# Redesigning a minibinder for a Streptomyces helix-turn-helix protein

The target was a helix-turn-helix domain-containing protein from Streptomyces.

Target sequence: MPAANLEESVCGGYRAGRPAAAGGEALAALLGSTRARVLVHVAADPTATATDLVHRLGVSAATVSQHASVLRRSGLITTRRTGGSVRHAVTSLGHAVLDAHGMDGAR

Starting binder: NNEELLEEGELKPTKEQLEVFKKQVIKEAKKVSDEGDEETKELVELIENEEDPEKLEKKMKILIKIVFAKLRERRRARRAARRAAN

Modelled complex:
Amino acid sequence: MPAANLEESVCGGYRAGRPAAAGGEALAALLGSTRARVLVHVAADPTATATDLVHRLGVSAATVSQHASVLRRSGLITTRRTGGSVRHAVTSLGHAVLDAHGMDGAR
Amino acid sequence: NNEELLEEGELKPTKEQLEVFKKQVIKEAKKVSDEGDEETKELVELIENEEDPEKLEKKMKILIKIVFAKLRERRRARRAARRAAN
């Protein structure tokens, strides 16, 4: 029986194998290291709540909120509130930023 | 409840959002370009003067690709210099 934690890791955020948060110097230079990680995680799991991001990123809720606010004002994500939960979605511009970075893949 | 659905209209940046991100992208472009980089300077001027949100977004996507390419070039140059330095 496969380990459930492995499936969660693969499905939750590591599935792409190519989230550019840590290896993406260009993305971090453009957005800031932590903010780039927020964008990458929002893109990897569009169902994640803000609380899920806190746990995955290992930073405070205030930190997630501050970076998400900058991303939202910059047009890279949108934010919706439903029943007390906060969720983010990546815009076409946010996808273009991630796509430009991902095409760079370290070949 | 139209604001809750986050459909195509919510996934496109507004003019105000593009103006905010424009400042960030231009700032980074200037850091990675040198004085002889006329291509980047010309694109930055076009972006600064673009009032159409769709055209602005397209130009910004191009500038982002240029910035990423220049950052790759700088990484490559640093690695080459490290090898040459013994």

All structures here were predicted, and each change's effect on binding was computed rather than measured.

## The contacts around target A26 and L30

The first design, E28->G + F68->M, was computed to be unfavorable relative to the starting binder, which remained the reference. F68, on the binder's third helix, had lain against target A26, L27, L30, V97, A100 and H101. Methionine kept most of this largely nonpolar patch but lost V97, while glycine in the first helix nearly gave up E28's contact with target A29 and L30. Binder F21 and Q24 also let go of L30. Thinner packing or glycine's tendency to loosen helices may have been responsible.

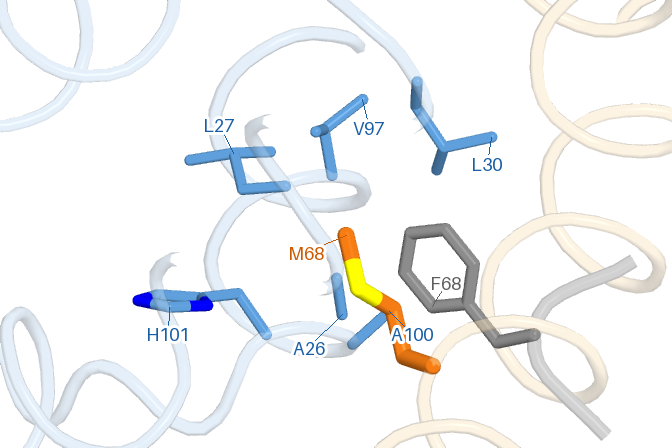
F68->M against target A26, L27, L30, V97, A100 and H101, with the old side chain gray, the new one orange and target residues blue. The close-ups each come from a single predicted structure, whose polar contacts are dashed; only those that persist from model to model count as bonds in the text.

Q24->S made no clear difference to predicted binding and was not kept. The binder's glutamine had hydrogen-bonded to the backbone of target L30, which the shorter serine only grazed. That bond appeared dispensable.

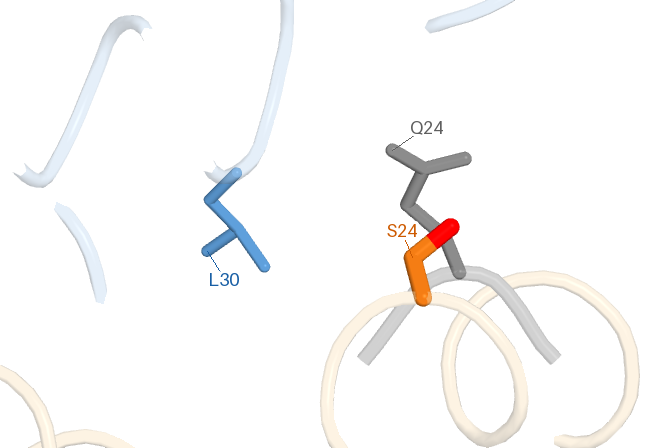
Q24->S beside target L30.

## The loop and helices along the target's surface

L11->Q was also computed to be neutral, so the reference stood. Like leucine, glutamine in this binder loop rested on target T91 and kept a backbone-to-backbone hydrogen bond with S92. Its amide added a bond to target T78, perhaps only repaying the cost of shedding water.

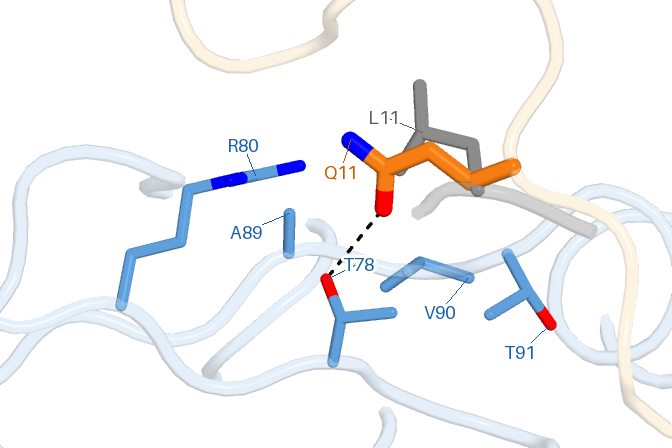
L11->Q near target T78, R80, A89, V90 and T91.

With L71->I + R75->L, the prediction again stayed level, and neither change was adopted. In the third helix, isoleucine added target A29 to leucine's contact with A26, and L75 settled against target E25, which arginine had hardly reached. Meanwhile binder F21 lost target L30 and binder K61 lost target L93, so gains and losses may have cancelled.

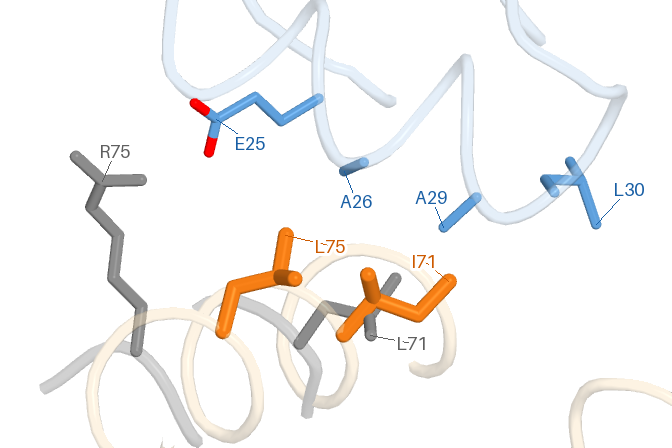
L71->I + R75->L beside target E25, A26, A29 and L30.

L11->V + F21->Y + R75->D was computed to be strongly unfavorable and was discarded. No reliable complex emerged, so new contacts could not be read. Binder F21 had nestled among target L30, S74, L76, L93 and V97, a mostly greasy site where tyrosine's hydroxyl might lack a partner. Aspartate at binder position 75 could also have repelled target E25, and valine could have disturbed the loop. The three effects could not be separated.

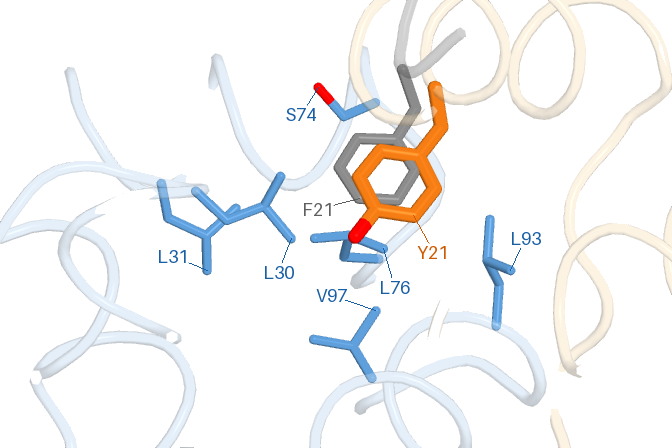
F21->Y among target L30, L31, S74, L76, L93 and V97.

The pair E10->G + R72->N left computed binding about where it was, and the reference was retained. Binder E10 had only brushed target T78, and glycine made no lasting contact. Asparagine gave up the salt bridge between binder R72 and target D104, suggesting that this charge pair contributed little, as is common for those exposed to water.

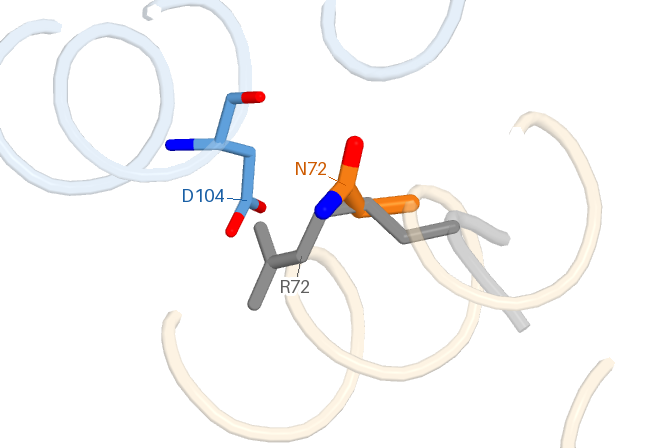
R72->N beside target D104.

F68->I + L71->V came out as computationally neutral too, and was set aside. Isoleucine held target A26, A100 and H101 but no longer reached L27, L30 or V97, while valine touched both A26 and A29. New contacts, including binder F21 with target L31 and binder K65 with target A100, may have compensated. An aromatic ring at 68 was therefore not essential, and its removal alone seemed a weak explanation for the first design's decline.

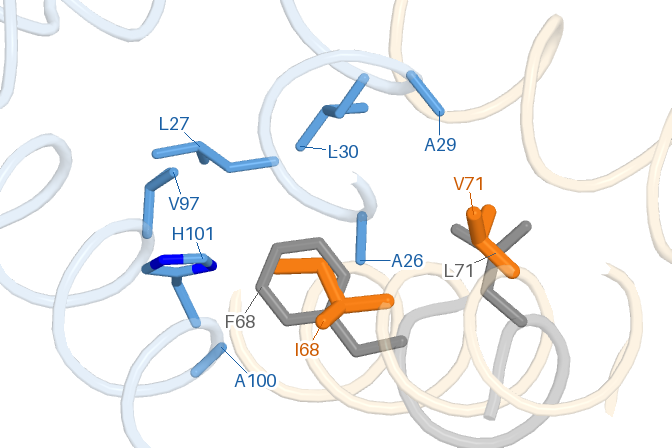
F68->I + L71->V against target A26, L27, A29, L30, V97, A100 and H101.

L6->A had no appreciable computed effect and was not carried forward. Neither side chain, near the binder's N terminus, held on to the target.

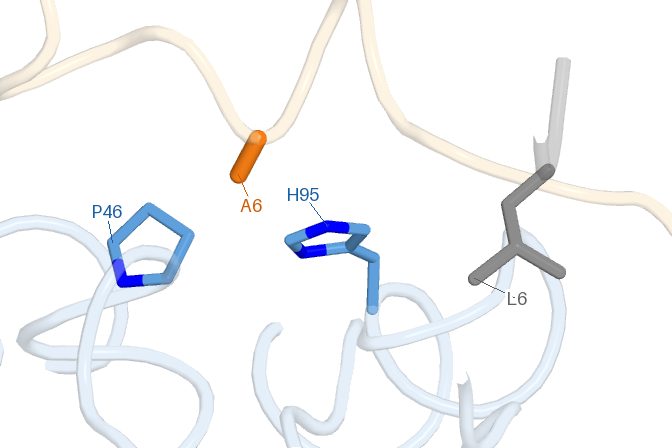
L6->A with target P46 and H95, the old binder laid onto the new pose.

## The first helix and its surroundings

The calculations found L18->N highly unfavorable, leaving the reference in place. Binder L18 had scarcely met target L93, and asparagine only skimmed target R73 and S74, yet the whole binder shifted. Despite some new contacts, binder L11 lost its backbone bond with target S92, P13 left target L93, and Q17 lost its bond to the backbone of target R72. Leucine probably helped position the first helix and adjoining loop, a job ill suited to polar, helix-weakening asparagine.

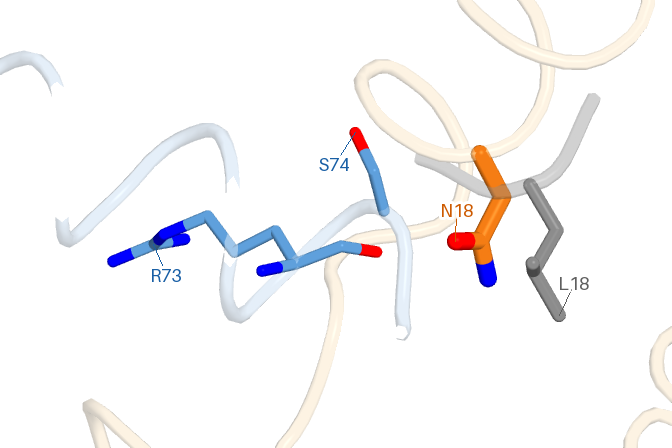
L18->N near target R73 and S74, the old binder laid onto the new pose.

For F21->A + K61->G, the computed result was sharply unfavorable, and the pair was dropped. The binder had no dependable placement. Alanine removed the ring that had filled the site around target L76, L93 and V97, while glycine removed a side chain lying on target L93 and A96 and may have weakened the third helix. Both designs that replaced F21 had lost a credible pose, although neither changed it alone.

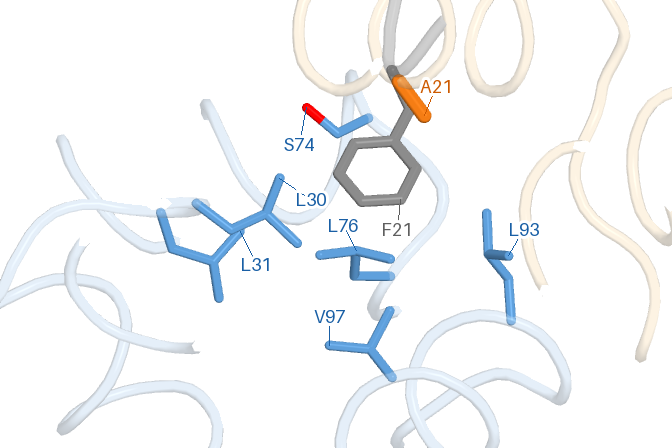
F21->A among target L30, L31, S74, L76, L93 and V97, the variant laid onto the earlier design's pose.

## The contacts near target S92 and D104

L11->F + L71->K was computed to be favorable and became the reference. Phenylalanine still leaned on target T91 but lost the backbone bond to S92, which instead gained a hydrogen bond from binder K61. Lysine at 71 lay on target A26 as leucine had. These contacts did not clearly explain the gain or assign it to either change.

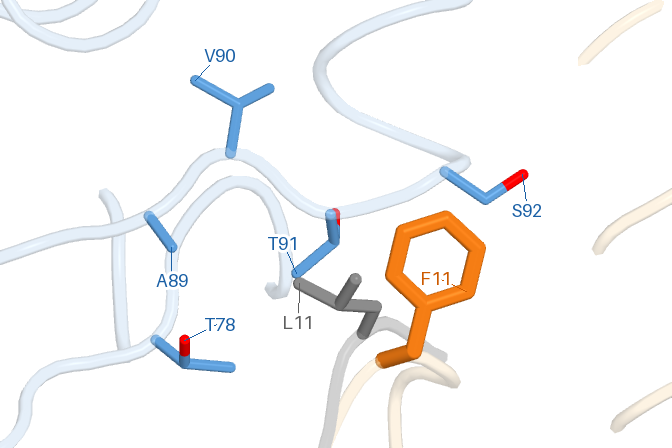
L11->F near target T78, A89, V90, T91 and S92.

Against this reference, R72->K was predicted to be neutral and was not adopted. Binder R72 now touched target D104 without a salt bridge, and lysine restored one. As with asparagine earlier, the presence of that bridge seemed to matter little.

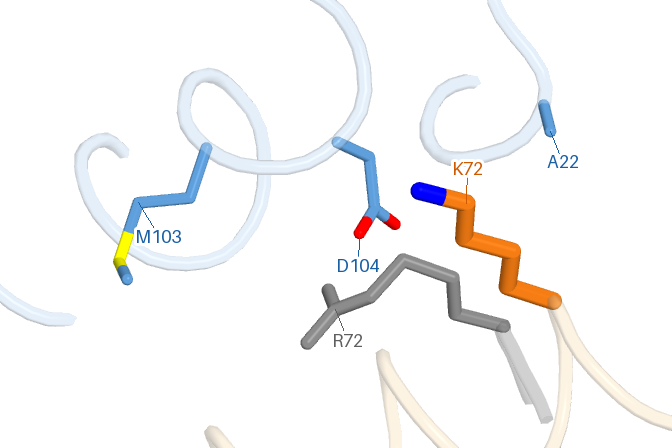
R72->K beside target A22, M103 and D104.

F11->P proved favorable in the calculations and was carried forward as the reference. Proline kept target T91, added T78 and recovered the backbone bond with S92. Binder Q24 also came to rest on target L30, while K61 lost its bond to S92. Proline's ring restricts the backbone, so it may have held the loop in a suitable shape while its carbonyl remained free to accept a hydrogen bond.

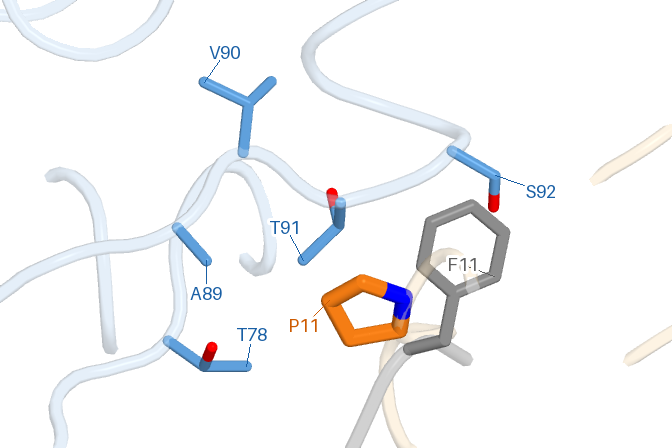
F11->P near target T78, A89, V90, T91 and S92.

## Along the third helix and the N-terminal loop

K61->R + K65->R + R75->I was computed to be favorable, and the reference took on all three changes. Binder K61 had lain on target S92, L93 and A96, whereas arginine kept A96 and hydrogen-bonded to the S92 backbone. R65 reached target M103, where lysine had only grazed A100. I75 traded a salt bridge with target E25 for packing against A22, E25 and A26.

Elsewhere, binder E10 gained a bond to the target S92 backbone and F68 regained target V97, though F21 lost target L30 and L31. Arginine's reach and isoleucine's fit against small alanines were both plausible contributors, but no change was tested alone.

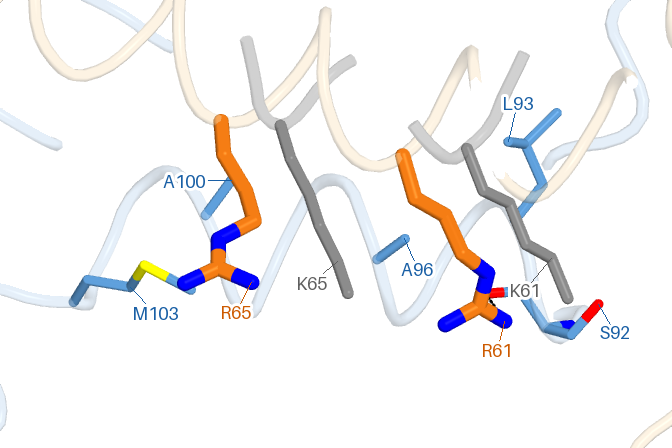
K61->R + K65->R beside target S92, L93, A96, A100 and M103.

E7->S left predicted binding essentially unchanged, so E7 stayed. Neither residue at this binder loop position made steady contact with the target.

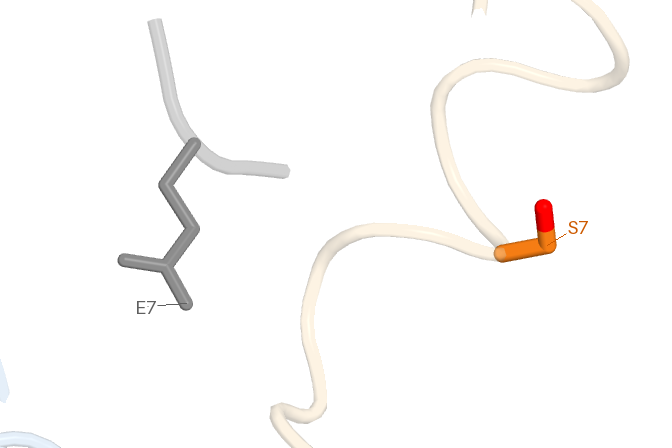
E7->S with the old binder laid onto the new pose and no target residue close enough to draw.

M60->L was computed to be unfavorable and was rejected. Neither side chain in the third helix engaged the target, yet binder P11 lost target T91 and its backbone bond with S92, and E10 left target H95. New contacts from binder R61, I64 and R65 did not make up the difference. Branched leucine may have packed differently within the binder and displaced the loop.

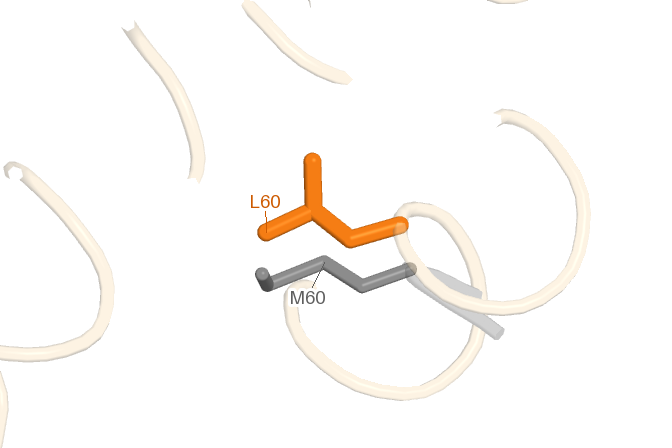
M60->L, with no target residue close enough to draw.

## What the target wants from a binder

The best design carried L11->P + K61->R + K65->R + L71->K + R75->I. Its interface was confidently modelled, and its predicted binding was far better than the starting binder's.

Final binder: NNEELLEEGEPKPTKEQLEVFKKQVIKEAKKVSDEGDEETKELVELIENEEDPEKLEKKMRILIRIVFAKKRERIRARRAARRAAN

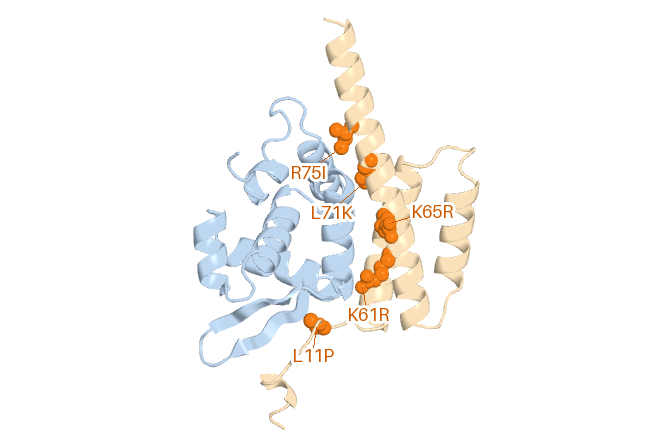
The final complex, with the target pale blue, the binder pale orange and side chains that differ from the start as orange spheres.

The predictions favored a nonpolar center, with binder F21 against target L76, L93 and V97 and a sizeable hydrophobic residue at 68 against target A26, A100 and H101. Phenylalanine served at 68, and isoleucine was tolerated alongside V71. In the loop they favored proline at 11, on target T78 and T91 and backbone-bonded to S92. Binder P13, Q17 and V20 covered target R73 to G75 but were never varied.

Along the third helix, the favored combination was arginine at 61 and 65, reaching target S92 and M103, with isoleucine at 75 near target A22 and A26. Lysine at 71 was kept without proof of its own benefit. Binder R76 paired with target D104, and R78 and R79 with target E25, though these went untested. Binder positions 6, 7, 24 and 72 tolerated the substitutions tried.

The predictions argued against asparagine at 18 and leucine at 60, where the original residues seemed to support the interface from behind. Less certainly, since the changes came in groups, they also argued against replacing F21, putting glycine in the contacting helices, or placing an acidic residue near target E25.